Student: The target is the CRISPR-associated protein Cas2 from Zooshikella: MAIYYIAYELHDGELDDYCSMDEVLQKLGAKKIMPFMWFIQLPGSQVKIFEMIKKYLPDPEHDKLLVIKPREVCKTKTLSFIPGTKALAVETPVT

The starting minibinder is: DEEEELEELARELFEEDPELAEFLADFFGKRFAPILRALGIEIDDLLFYSKNKTVRFEFIKGRLVFVYTS

Tutor: All structures and binding effects here are predicted by computation, not measured in a laboratory.

Student: What happens with the binder replacements p.Phe32Leu, p.Asp44Glu and p.Tyr49His?

Tutor: Computed binding is essentially unchanged, so the starting design remains the parent, the best so far. Leu32 keeps target Ile68 but loses Ala7, Phe36 and Met37, and the smaller His49 loses target Leu57. Glu44 gains a salt bridge to target Lys69, which may offset the lost packing.

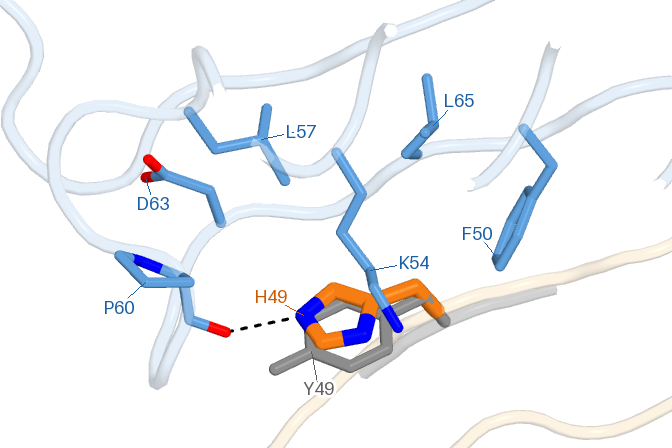
Replacement p.Tyr49His near target Phe50, Lys54 and Leu57, with the old side chain gray, the new orange and the target blue. Throughout, dashed lines are the polar contacts of just the one model drawn; the description keeps to bonds found in a majority of the models.

Student: And p.Ile43Thr, p.Lys51His and p.Val67Asp?

Tutor: That variant ranks far worse, with no reliable binding pose. In the parent, Ile43 rests on target Ile68, while Lys51 and Val67 only graze the target. Polar threonine may suit that greasy contact poorly, or aspartate may upset the binder's third strand.

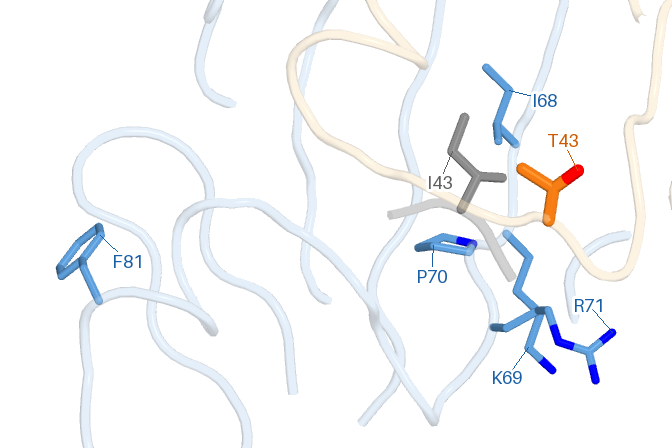
Replacement p.Ile43Thr near target Ile68 and Pro70.

Student: What about p.Glu16Lys, p.Lys51Ser and p.Phe59Asp?

Tutor: Predicted affinity is much lower, and no convincing complex forms. None of these binder residues has a firm target contact, so contacts don't explain it. Charging a hydrophobic strand position, 59, might disturb the fold.

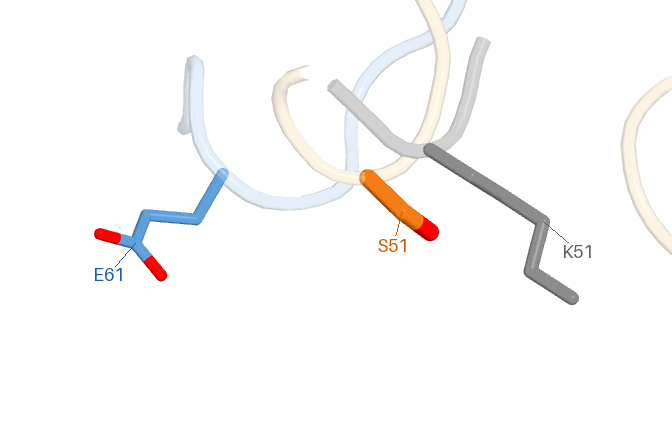
Replacement p.Lys51Ser near target Glu61.

Student: How do p.Phe27Gln and p.Phe28Tyr fare?

Tutor: They are predicted to destabilize the complex. In the binder's second helix, Phe27 lies against target Ala7 and Phe28 against Ile68. Gln27 only brushes the target, and Tyr28 makes no lasting contact. The added hydroxyl may be unwelcome beside a nonpolar surface, though either replacement could be responsible.

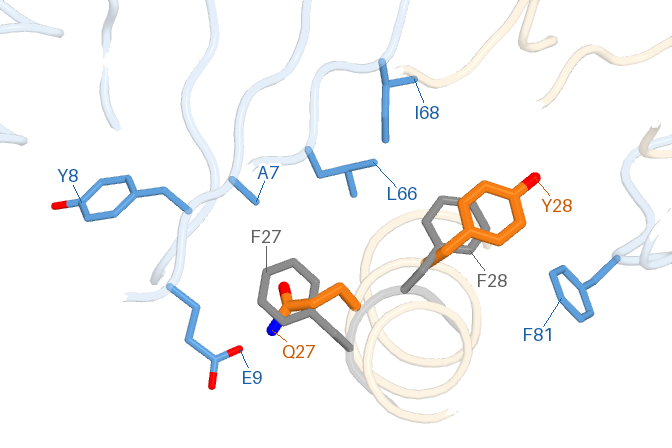
Replacements p.Phe27Gln and p.Phe28Tyr near target Ala7, Leu66 and Ile68.

Student: What do p.Leu36Phe and p.Phe48Val do?

Tutor: Computed binding goes up, making this the new parent. Binder Leu36 scarcely reaches target Met37, whereas the larger phenylalanine packs against it. Val48 gives up the old ring's contacts with target Lys64 and Leu66, but the binder shifts and its Ser50 meets Lys64. Better filling beside Met37 is a plausible contribution.

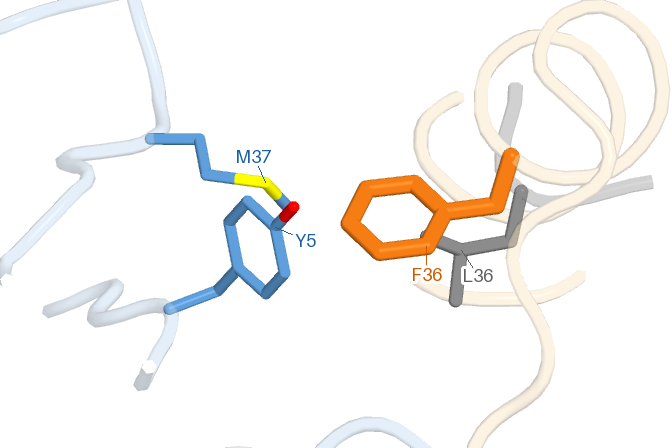
Replacement p.Leu36Phe near target Tyr5 and Met37.

Student: Next, p.Phe23His, p.Glu42Asp and p.Asp44Trp?

Tutor: The design ranks much worse and cannot be placed with confidence. The parent's Phe23 packs against target Glu9 and Lys64, its Glu42 pairs with target Arg71, and its Asp44 with both Lys69 and Arg71. Shortening one acid and removing the other may spoil the match to this basic patch.

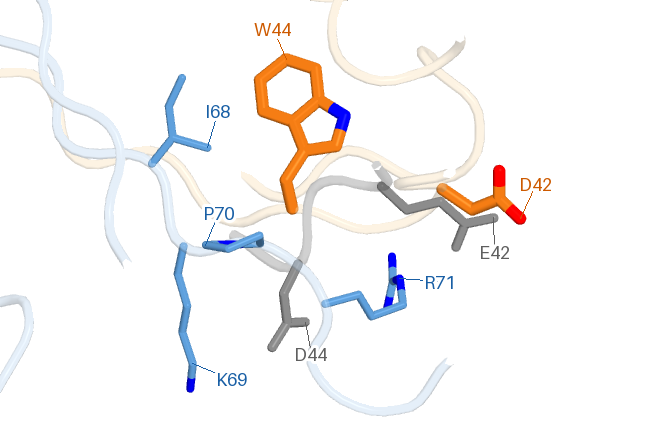
Replacements p.Asp44Trp and p.Glu42Asp near target Lys69 and Arg71.

Student: And p.Glu19Asn with p.Leu39Phe?

Tutor: Predicted affinity holds about level, and the parent stays. Neutral Asn19 loses the salt bridge to target Lys64, suggesting that the bridge is dispensable. Neither leucine nor phenylalanine at binder position 39 touches the target consistently here.

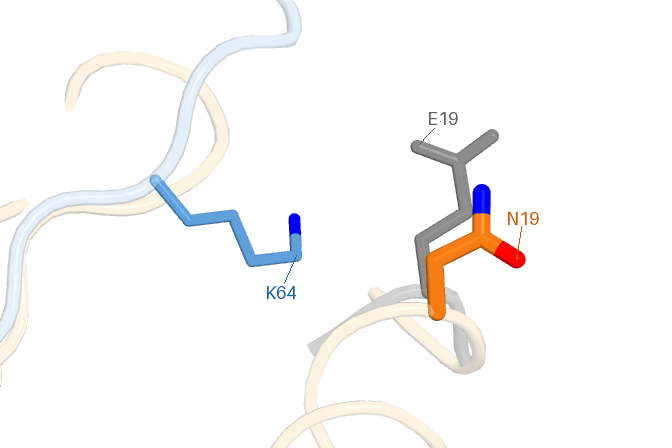
Replacement p.Glu19Asn near target Lys64.

Student: What comes of p.Arg31Met and p.Ile41Trp?

Tutor: Computed binding goes down. Met31 spreads over target Met34, Phe36 and Met37 but forfeits arginine's salt bridge to Glu9. Trp41 keeps target Tyr5 and adds Pro70, while binder Phe32 slips off Met37. The extra hydrophobic contact apparently fails to cover those losses.

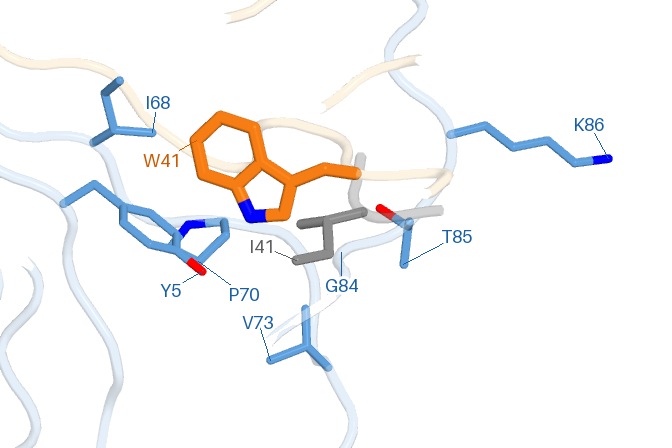
Replacement p.Ile41Trp near target Tyr5 and Pro70.

Student: How about p.Phe27Thr and p.Tyr49Phe?

Tutor: They are predicted to stabilize the complex, and both carry forward. Phe49 retains tyrosine's packing on target Phe50, Lys54, Leu57 and Pro60, so the hydroxyl seems unnecessary in this largely nonpolar site. Thr27 surrenders most of the old ring's contacts, while binder Phe32 regains target Ala7. The contacts don't clearly explain the gain.

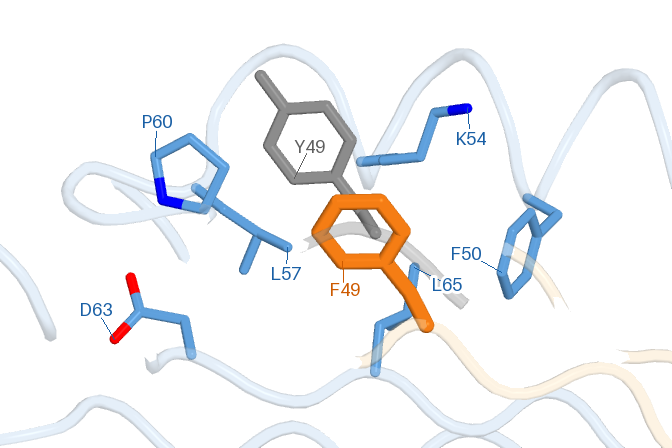
Replacement p.Tyr49Phe near target Phe50, Lys54, Leu57 and Pro60.

Student: What about p.Phe32Ile, p.Leu47Ile and p.Ser50Ala?

Tutor: Predicted affinity is far lower, with no trustworthy pose. In the parent, Phe32 covers target Tyr5, Ala7, Phe36, Met37 and Ile68, Leu47 meets target Gln46, Val47 and Phe50, and Ser50 hydrogen-bonds to target Lys64. Alanine cannot make that side-chain bond, but this round cannot apportion the blame.

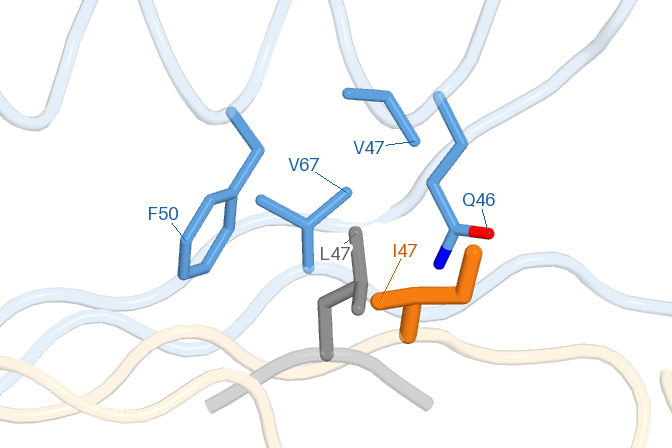
Replacement p.Leu47Ile near target Gln46, Val47 and Phe50.

Student: And p.Glu3Asp, p.Ile43Arg and p.Phe59Leu?

Tutor: Computed binding goes down sharply, and the binder's placement is uncertain. Its Glu3 has no stable target contact, and Phe59 bonds to target Arg71 through the backbone. Arginine at 43 would replace hydrophobic packing on target Ile68 with a positive charge near Lys69 and Arg71. As with threonine earlier, losing Ile43 is a suspect.

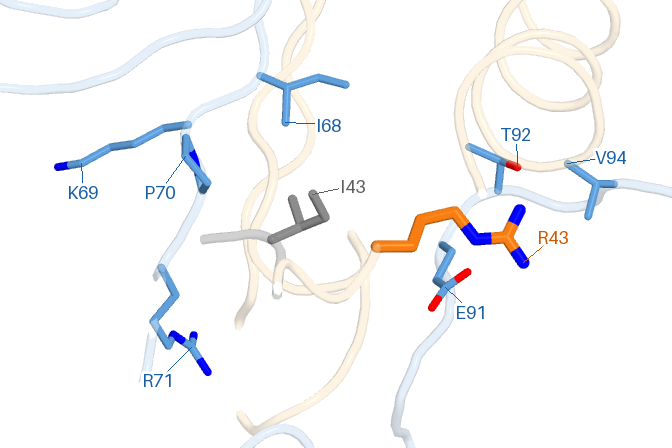
Replacement p.Ile43Arg near target Ile68, Lys69 and Arg71.

Student: What follows from p.Leu24Met and p.Leu46Pro?

Tutor: They are predicted to destabilize the complex severely, leaving no dependable pose. Binder Leu24 hardly meets target Leu66, but Leu46 packs on Leu66 and Ile68 from the binder's first strand, which pairs with a target strand. Proline lacks an amide hydrogen and restricts the backbone, so it probably distorts that strand.

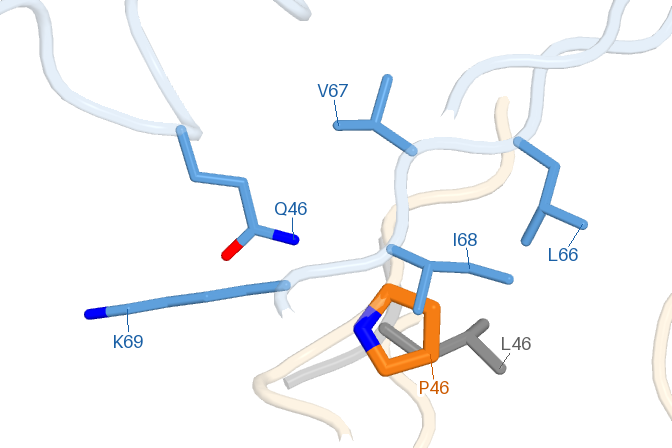
Replacement p.Leu46Pro near target Leu66 and Ile68.

Student: How do p.Glu19Lys, p.Leu20Trp and p.Glu42Met do?

Tutor: This combination ranks far worse. Lys19 loses the salt bridge to target Lys64, and Trp20 loses leucine's faint contact there. Met42 keeps its backbone bond to target Arg71 and reaches Pro93, but cannot pair charges. Binder Ser50 also loses its hydrogen bond to Lys64. Since Asn19 is tolerated, charge repulsion or the lost Arg71 bridge seems likelier to matter than the missing bridge at 19.

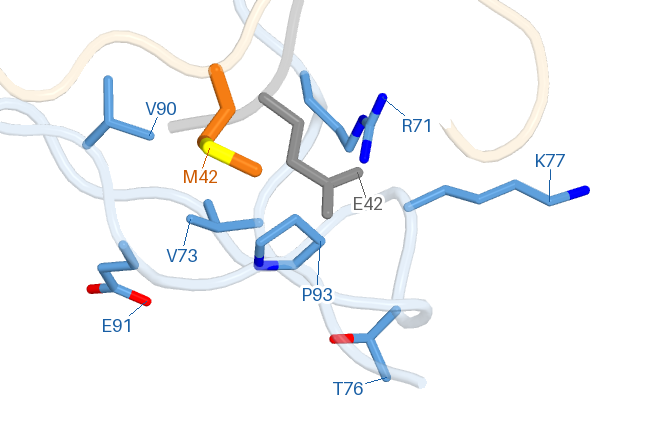
Replacement p.Glu42Met near target Arg71 and Pro93.

Student: Then p.Asp45Ser, p.Leu46Ile and p.Leu47Ile?

Tutor: Predicted affinity is higher, and this becomes the parent. Ser45 keeps the backbone pairing with target Lys69 and adds hydrogen bonds to Gln46. Ile47 preserves leucine's contacts, though Ile46 touches the target more lightly. Isoleucine branches close to the backbone and favors strands, which may steady the pairing. Evidently p.Leu47Ile is acceptable in this setting.

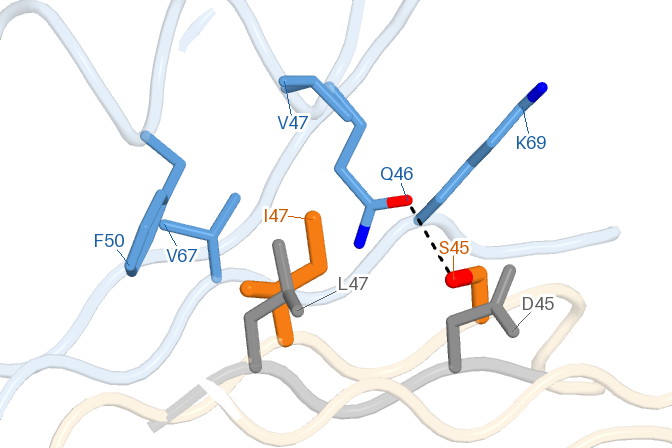
Replacements p.Leu47Ile and p.Asp45Ser near target Gln46, Phe50 and Lys69.

Student: What about p.Phe32Ile, p.Leu39Gln and p.Arg56Leu?

Tutor: The design ranks better and takes over as parent. Ile32 keeps target Phe36, Met37 and Ile68 while releasing Tyr5 and Ala7. Gln39 and Leu56, like their predecessors, have little target contact. As the binder shifts, its Phe28 and Ile46 settle on target Leu66, and its Phe36 on Met37. The smaller residue at 32 may let neighbors fit closer, so its earlier poor showing probably depends on context.

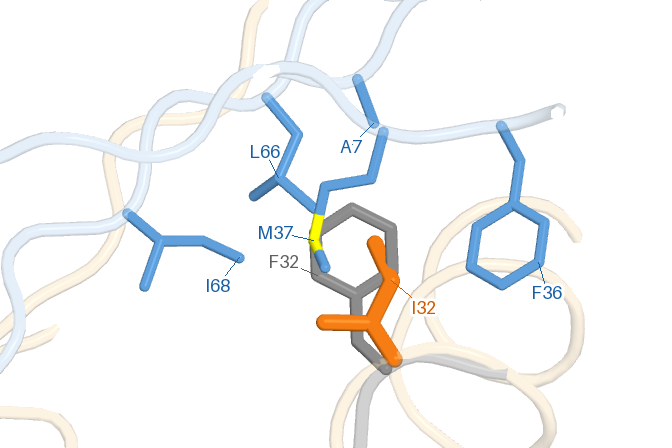
Replacement p.Phe32Ile near target Phe36, Met37 and Ile68.

Student: And p.Asp44Gln with p.Ile47Trp?

Tutor: Computed binding goes down. Gln44 keeps aspartate's contacts with target Lys69 and Arg71, without the complementary charge. Trp47 adds a hydrogen bond to target Gln46, but binder Ser45 loses its backbone bond to that residue and Ile46 leaves target Ile68. The bulky ring may displace the strand.

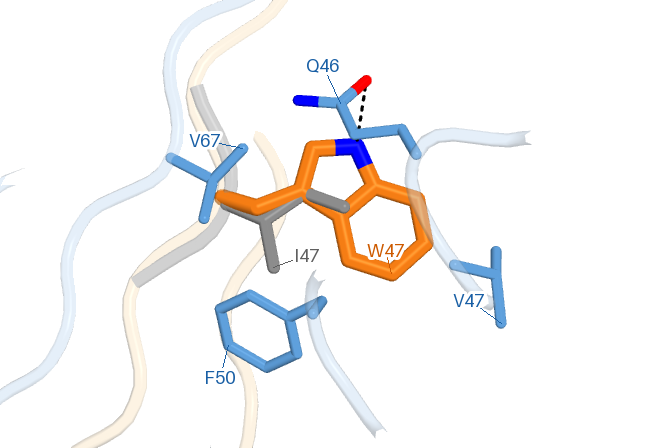
Replacement p.Ile47Trp near target Gln46, Val47 and Phe50.

Student: How do p.Ala33Leu, p.Ser50Ala and p.Tyr68Ser fare?

Tutor: They rank worse. Binder positions 33 and 68 make no regular target contact before or after. Ala50 loses serine's hydrogen bond and packing with target Lys64, and binder Ile32 leaves target Ile68. Both variants with Ala50 fall behind, suggesting that the hydroxyl helps, though neither isolates it.

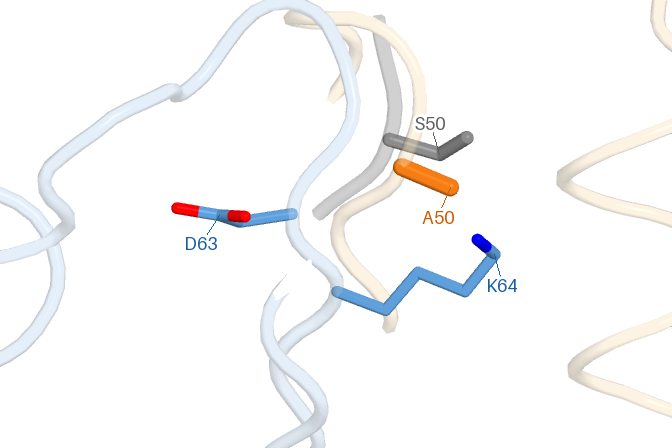
Replacement p.Ser50Ala near target Asp63 and Lys64.

Student: What about p.Gln39Phe and p.Asp44Gln?

Tutor: Predicted affinity is lower. Phe39 reaches target Phe81, where glutamine only skims Ala87, and Gln44 again preserves aspartate's contacts. However, binder Phe28 and Ile32 both lose target Ile68. That loss, or the missing negative charge, may outweigh the new aromatic contact.

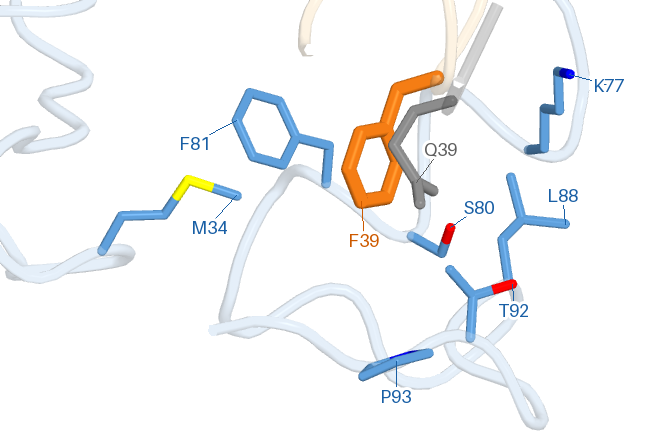
Replacement p.Gln39Phe near target Phe81.

Student: Which design is best overall?

Tutor: The parent formed by p.Phe32Ile, p.Leu39Gln and p.Arg56Leu ranks far better than the start and has a confidently predicted interface. It also carries p.Phe27Thr, p.Leu36Phe, p.Asp45Ser, p.Leu46Ile, p.Leu47Ile, p.Phe48Val and p.Tyr49Phe.

Its sequence is: DEEEELEELARELFEEDPELAEFLADTFGKRIAPIFRAQGIEIDSIIVFSKNKTVLFEFIKGRLVFVYTS

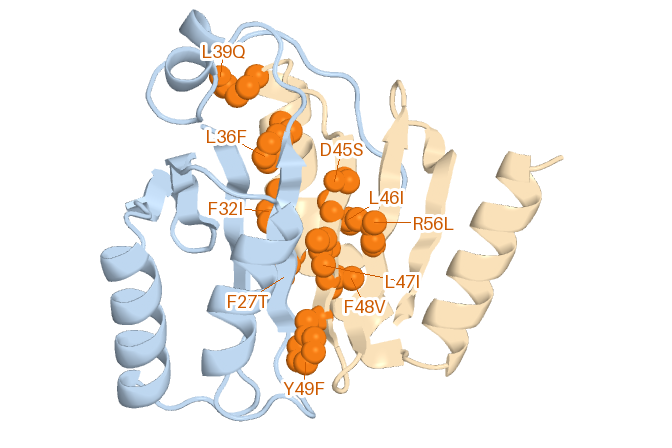
The final complex, with the target pale blue, the binder pale orange and side chains that differ from the start as orange spheres.

Student: So what does this target want from a binder?

Tutor: The predictions favor a strand that pairs backbone to backbone with target Leu65, Val67 and Lys69. Along it, they favor serine at 45 for target Gln46, isoleucines at 46 and 47, phenylalanine at 49 against target Phe50 and Leu57, and serine at 50 for target Lys64.

Beside that strand, binder Phe28, Ile32, Ile35, Phe36 and Ile43 supply hydrophobic cover for target Met34, Phe36, Met37, Leu66 and Ile68. Acidic residues at 42 and 44 appear to suit target Lys69 and Arg71.

The predictions disfavor proline in the pairing strand, polar or charged residues at 43, tryptophan at 47, and added bulk that costs contact with target Ile68. Because the replacements come in groups, each of these preferences remains an inference.